# Fitting a minibinder to a bacterial CBS domain-containing protein

How can a binder cover nonpolar side chains while satisfying the charges beside them? This site on a bacterial CBS domain-containing protein poses that problem: its helices mix leucine, isoleucine, methionine and aromatic rings with several arginines. All structures and binding effects described here are computed, not measured.

Target sequence: MKTVRDVLNATGNEIISIAPHATVFEALRLLARKNVGAVLVMEGDRLVGIMSERDYARKVIMRGKSSKDTPVREIMTSQVLVVTPGSSLEDCMALMADKNIRHLPVVKEGEVSGVISIRDVVKALVAEKRRG

Starting 87-residue binder: MSFYEIDEEELRRLYEEARQNPDNIVELPNGFTLRLAKDVDGNEFVAISREEDGRYQVNLFFYDEEDDKLFFMGPLFLSEDEYRRLI

The predicted pose of the binder on its target:
Amino acid sequence: MKTVRDVLNATGNEIISIAPHATVFEALRLLARKNVGAVLVMEGDRLVGIMSERDYARKVIMRGKSSKDTPVREIMTSQVLVVTPGSSLEDCMALMADKNIRHLPVVKEGEVSGVISIRDVVKALVAEKRRG
Amino acid sequence: MSFYEIDEEELRRLYEEARQNPDNIVELPNGFTLRLAKDVDGNEFVAISREEDGRYQVNLFFYDEEDDKLFFMGPLFLSEDEYRRLI
Repeated sequence: MKTVRDVLNATGNEIISIAPHATVFEALRLLARKNVGAVLVMEGDRLVGIMSERDYARKVIMRGKSSKDTPVREIMTSQVLVVTPGSSLEDCMALMADKNIRHLPVVKEGEVSGVISIRDVVKALVAEKRRG
Repeated sequence: MSFYEIDEEELRRLYEEARQNPDNIVELPNGFTLRLAKDVDGNEFVAISREEDGRYQVNLFFYDEEDDKLFFMGPLFLSEDEYRRLI
């Protein structure tokens, strides 16, 4: 049975984050340069939110806001659901589907240790199925 | 299945083709279209979309001008109204 830990070990667990006062444009550049779909919003070591490409499309583009003038905290998701390294991939998939989210921060003993995406989870589950 | 699968090299070619077209649109197989658009700051993005019964499946890509690259930003499922606000 694969867990979140197994997926992070295979894909990497670099913490990609930005401050809440940084602009949406700075967050877009970070998303692009790191080739990720979401960045964590952190104040020091404290996780305060998550910003995704979906947030950019829906809360910035569609509202006609300037990405260069809008701070990340204004449009980020601040009620962040998390999982642990021991969480099963099936539980992650169920949570992502139920809450209609595509990224979950991974927290170990109060500290952020990575981010897992629905794509990572699906890929890992499909690979497990094909072994049978 | 719900997305138009495309590699980086093909996406780049289609992006360049769309830039040369007067309407900035390229028609793709299976009812998909590629369209160039800009946000209010002039940041360019690419939408690869398919319309079904007044709803749009959209793969969004951000054009990073400094690196001259397109980055996938994830899929959206939009109403017609939302799609018009996007592009």

Each design alters the best binder so far, called the parent, and is compared with it. Changes always refer to binder residues.

## D64E/F71V/M73N

In the binder's strands, D64 forms a salt bridge with target R29, F71 rests on target A32, and M73 meets target E53 and Y56. Calculations indicate that these changes strongly disfavor complex formation. No reliable bound arrangement emerges, so the damage cannot be traced to one position.

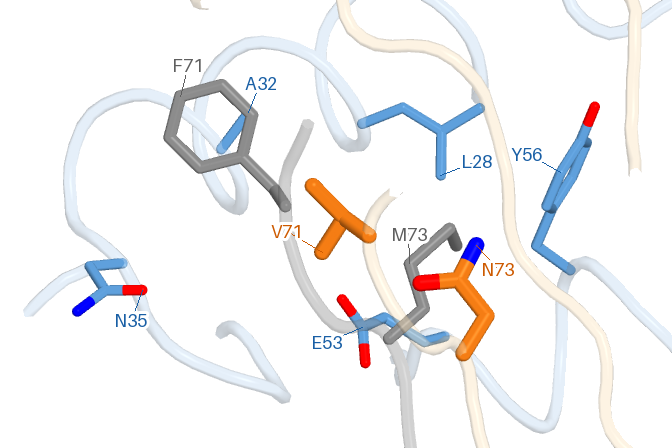
M73N and F71V near target L28, A32, E53 and Y56, with old side chains gray, new ones orange and target residues blue. Dashes in these pictures mark polar contacts in a single prediction; the discussion ignores those that don't recur across predictions.

## F62D

Binder F62, on strand 4, lies against target L28. The predicted takeaway: binding deteriorates sharply. The binder cannot be placed with confidence, probably because a short carboxylate is a poor substitute for a ring against leucine.

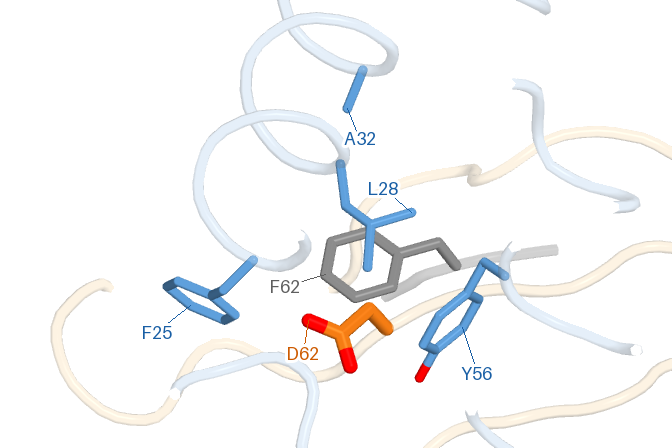
F62D among target F25, L28, A32 and Y56.

## F62P/F71N

The two original rings touch target L28 and A32, respectively. The binder with F62P/F71N is a much weaker predicted hit than the parent. It finds no convincing placement. Lost nonpolar surface may be responsible, and proline may also disturb the strand's hydrogen bonding.

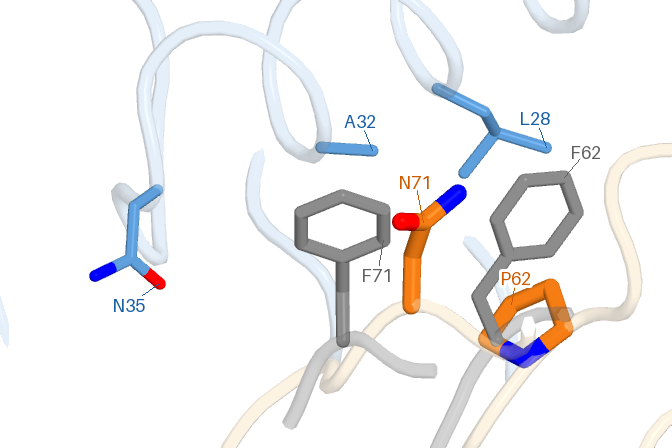
F62P and F71N beside target L28, A32 and N35.

## Y4F/M73F/S79D

Binder M73 contacts target E53 and Y56, while Y4 and S79 have no consistent partners. Set against the parent, this variant is predicted to be a weaker binder. F73 additionally reaches target L28 and L31, but binder N43 loses target F25 and S67, and binder E66 loses its bridge to target R33. The bulkier ring may shift the binder's seating, though its effect is not isolated.

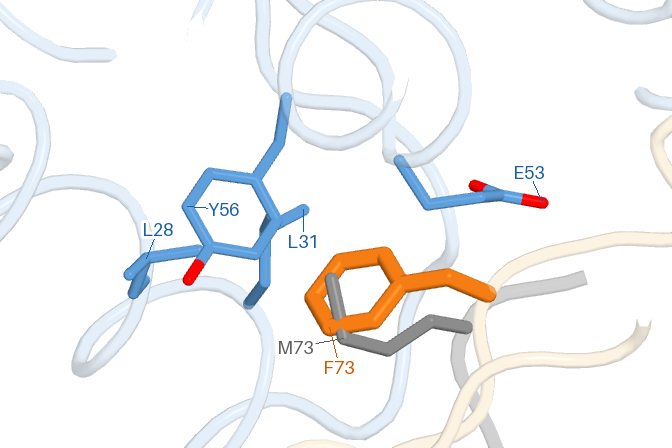
M73F with target L28, L31, E53 and Y56.

## P75E

Binder P75, on strand 5, leans on target R102 and hydrogen-bonds to it through the backbone. Predicted affinity after P75E: about unchanged, so the parent stays. E75 keeps only the hydrogen bond, suggesting that the proline ring's contact is dispensable.

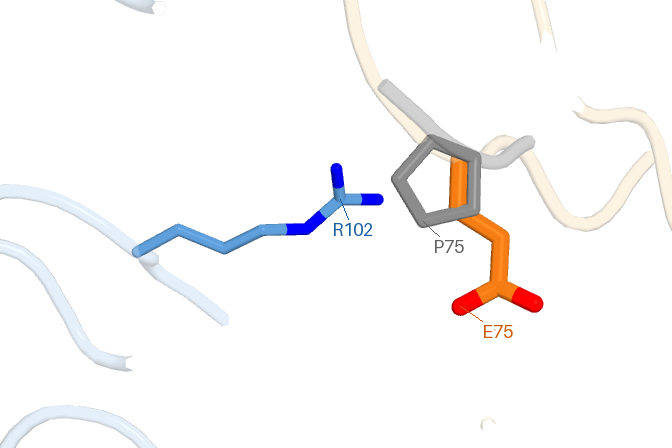
P75E next to target R102.

## V40D/D64N/R85A

Binder V40 sits against the target's G64–S66 loop, D64 pairs with target R29, and R85 touches target M62. The calculations indicate that this combination heavily disfavors the complex. No trustworthy structure results; losing a charge pair and nonpolar contact together is a plausible cause.

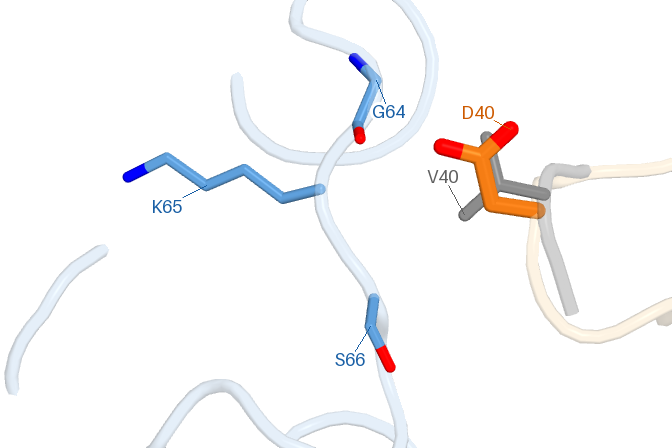
V40D beside target G64, K65 and S66.

## F45Y/D64E

Binder F45, on strand 3, contacts target I61, and D64 bridges to target R29. Here the computed takeaway is that binding improves, and this design becomes the parent. Both new residues keep those partners, and binder F62 gains target Y56. Glutamate's extra reach may let the sheet settle better, but either change could be responsible.

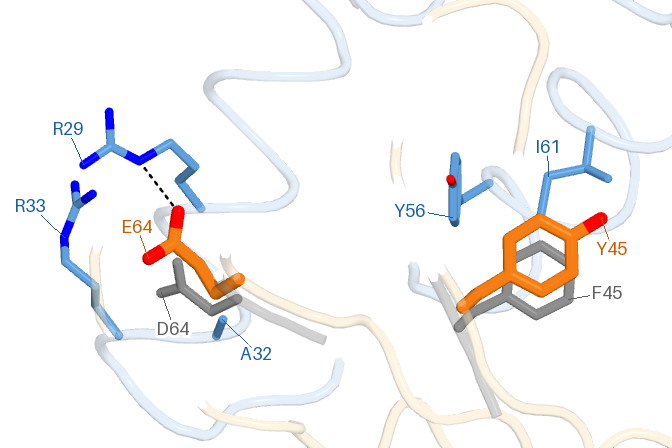
D64E and F45Y with target R29, R33, Y56 and I61.

## G74K/L86K

Binder G74 grazes target E53, while L86, on helix 2, nestles against target I61 and M62. With both lysines, the binder is a far weaker predicted hit than the parent. Its position on the target becomes uncertain. Charge at 86 may suit the nonpolar patch poorly, and position 74 may lack room.

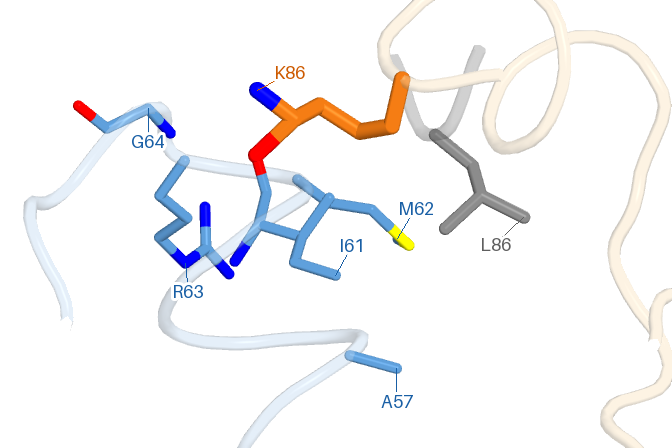
L86K near target A57, I61 and M62.

## L76D

In the parent, L76 on strand 5 touches target A57. The L76D variant is modelled as a stronger binder and becomes the parent. D76 forms salt bridges with target R54 and R58, which likely explains the gain: an acid complements neighbors that leucine cannot pair with. Binder L60 and L86 also pick up target A57, although L86 leaves target M62 and binder D39 loses a hydrogen bond to target S67.

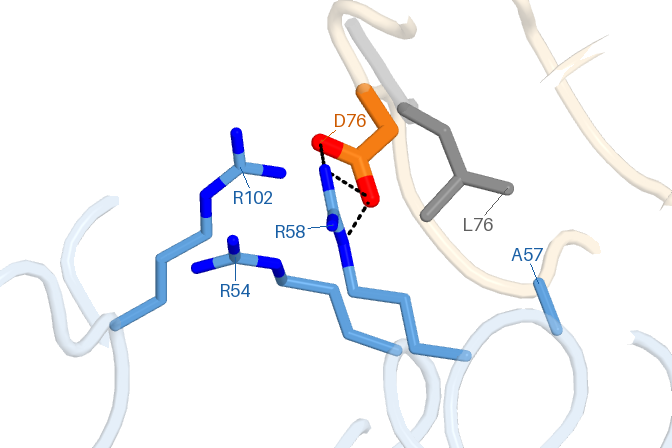
L76D among target R54, A57, R58 and R102.

## P75Q/D76W/R85I

The backbone of binder P75 bonds to target R102, D76 pairs with target R54 and R58, and R85 meets target M62. Expected affinity after these changes: greatly reduced. There is no dependable complex to inspect, but replacing the acid with bulky tryptophan is a reasonable suspect.

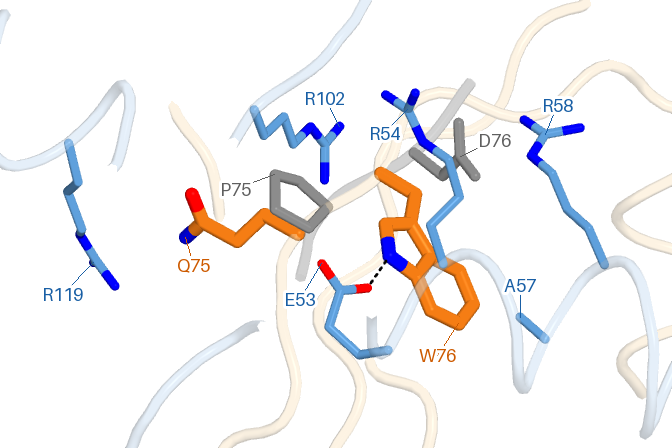
D76W and P75Q near target R54, R58 and R102.

## F62Y/P75F

Binder F62 contacts target L28 and Y56, and P75 makes its backbone bond to target R102. By calculation, the pair strongly disfavors complex formation. Y62 trades target Y56 for A32, while F75 keeps the bond and adds packing against target R102. Binder M1 reaches target V122, but binder L60 leaves target A57, and binder E64 and D67 lose their bridges to target R29 and R33. Either larger side chain may push the sheet out of alignment.

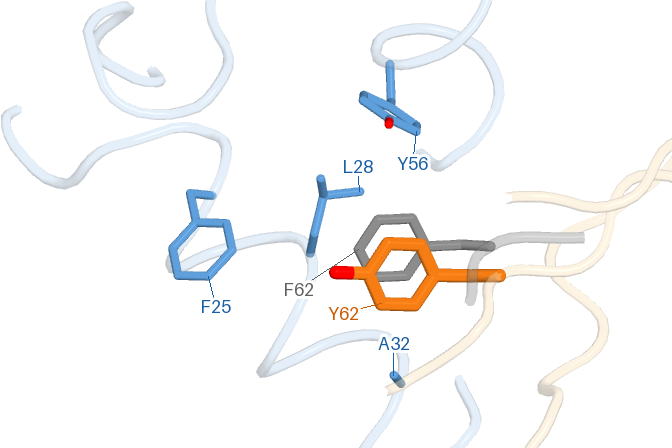
F62Y with target F25, L28, A32 and Y56.

## Y45L/F72Y/G74L

Binder Y45 rests on target I61, while F72 and G74 only brush target E53. The takeaway from the prediction: binding deteriorates greatly. L45 retains target I61, Y72 skims target R119, and L74 presses on target E53. Binder F71 and M73 gain contacts, yet binder L60 and L86 both lose target A57. Added bulk at 74, or the missing ring at 45, may tilt the binder.

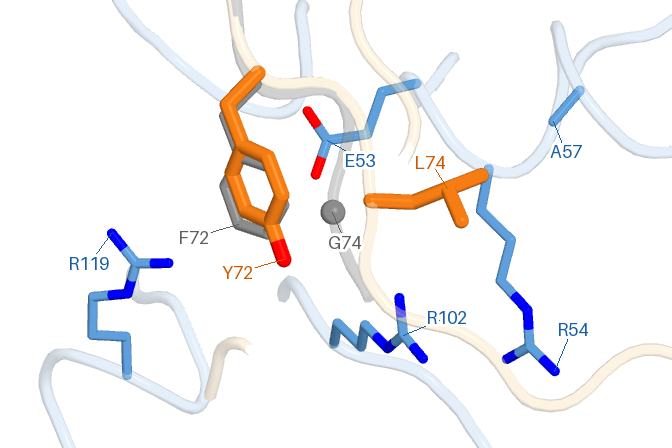
G74L and F72Y near target E53, R54, R102 and R119.

## E82V

Binder E82, on helix 2, pairs with target R58 and lies against target M62. The binder carrying E82V is a much weaker computed hit than the parent. Valine keeps the methionine contact but loses the salt bridge, and binder F77's backbone bond to target R58 also disappears. Other contacts rearrange too, but the likeliest lesson is that this arginine needs its acidic partner.

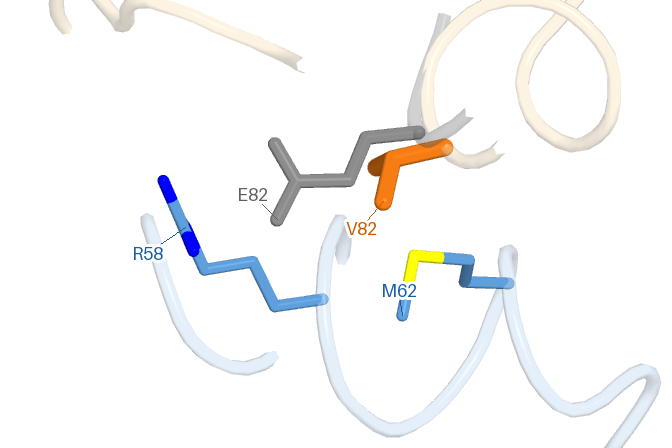
E82V beside target R58 and M62.

## Y15F/L60F/F61Y

Binder L60, on strand 4, touches target A57; Y15 and F61 make no lasting target contact. Against the parent, this variant is a stronger predicted binder, and all three changes carry forward. F60 spans target Y56, A57 and I61, while the other two remain off the interface. Fuller coverage of that patch is the likely reason, though L60F is not tested alone.

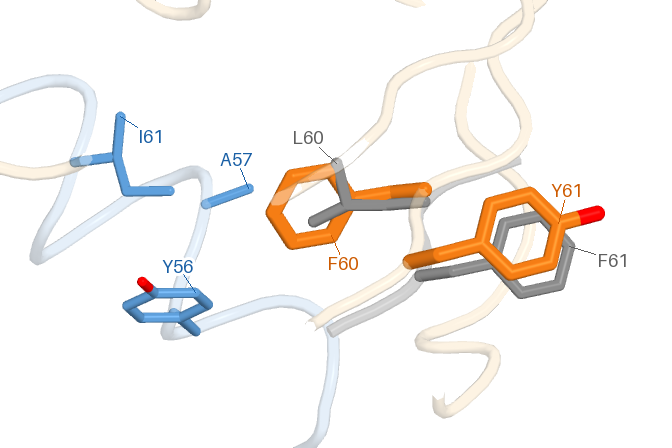
L60F and F61Y with target Y56, A57 and I61.

## E9D/M73F/D76E

Binder E9 has no regular partner, M73 meets target E53 and Y56, and D76 now bridges to target R58. Computed affinity after these changes: sharply reduced. No credible complex is available to explain why, although M73F also appears in an earlier setback.

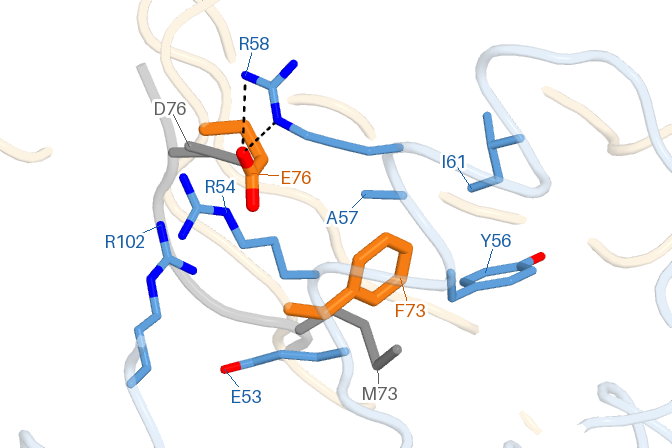
M73F and D76E near target E53, R54, Y56 and R58.

## F60L/D76E

Binder F60 covers target Y56, A57 and I61, and D76 pairs with target R58. Calculations indicate that F60L/D76E disfavors complex formation. L60 reaches only target A57. E76 bridges to target R54 and R58, but binder F77 loses its backbone bond to the latter. The added charge pair apparently cannot repay the lost packing and hydrogen bond.

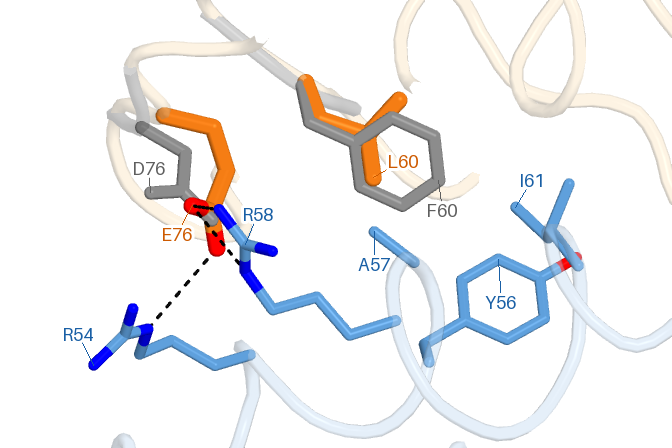
D76E and F60L among target R54, Y56, A57, R58 and I61.

## The resulting binder

The best design carries Y15F/F45Y/L60F/F61Y/D64E/L76D and is predicted to bind far better than the start.

Final sequence: MSFYEIDEEELRRLFEEARQNPDNIVELPNGFTLRLAKDVDGNEYVAISREEDGRYQVNFYFYEEEDDKLFFMGPDFLSEDEYRRLI

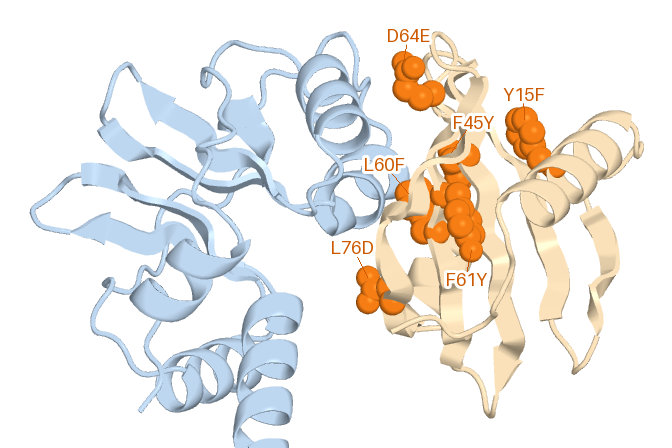
The final complex, with the target pale blue, the binder pale orange and side chains that differ from the start as orange spheres.

## What this target wants

The predictions favor aromatic side chains over the target's nonpolar helical surface: binder F60 on target Y56, A57 and I61, binder F62 on target F25, L28 and Y56, and binder F71 on target L31 and A32. Binder Y45, M73, L78 and L86 extend that cover.

They also favor acids facing the arginines. Binder D76 and E82 engage target R58, and each is supported by a single-change comparison. Binder E64, E66 and D67 serve target R29 and R33. Hydrogen bonds complete the modelled interface, from binder D41 and N43 to the target loop around S67, and from the binder backbone at 75 and 77 to target R102 and R58.

The predictions argue most directly against aspartate at binder position 62 and valine at 82. Less certainly, because these changes come in combinations, they discourage phenylalanine at 73, large side chains at 74, anything longer than aspartate at 76, and charge at 40 or 86. They favor adding contacts where the existing packing and salt bridges largely survive.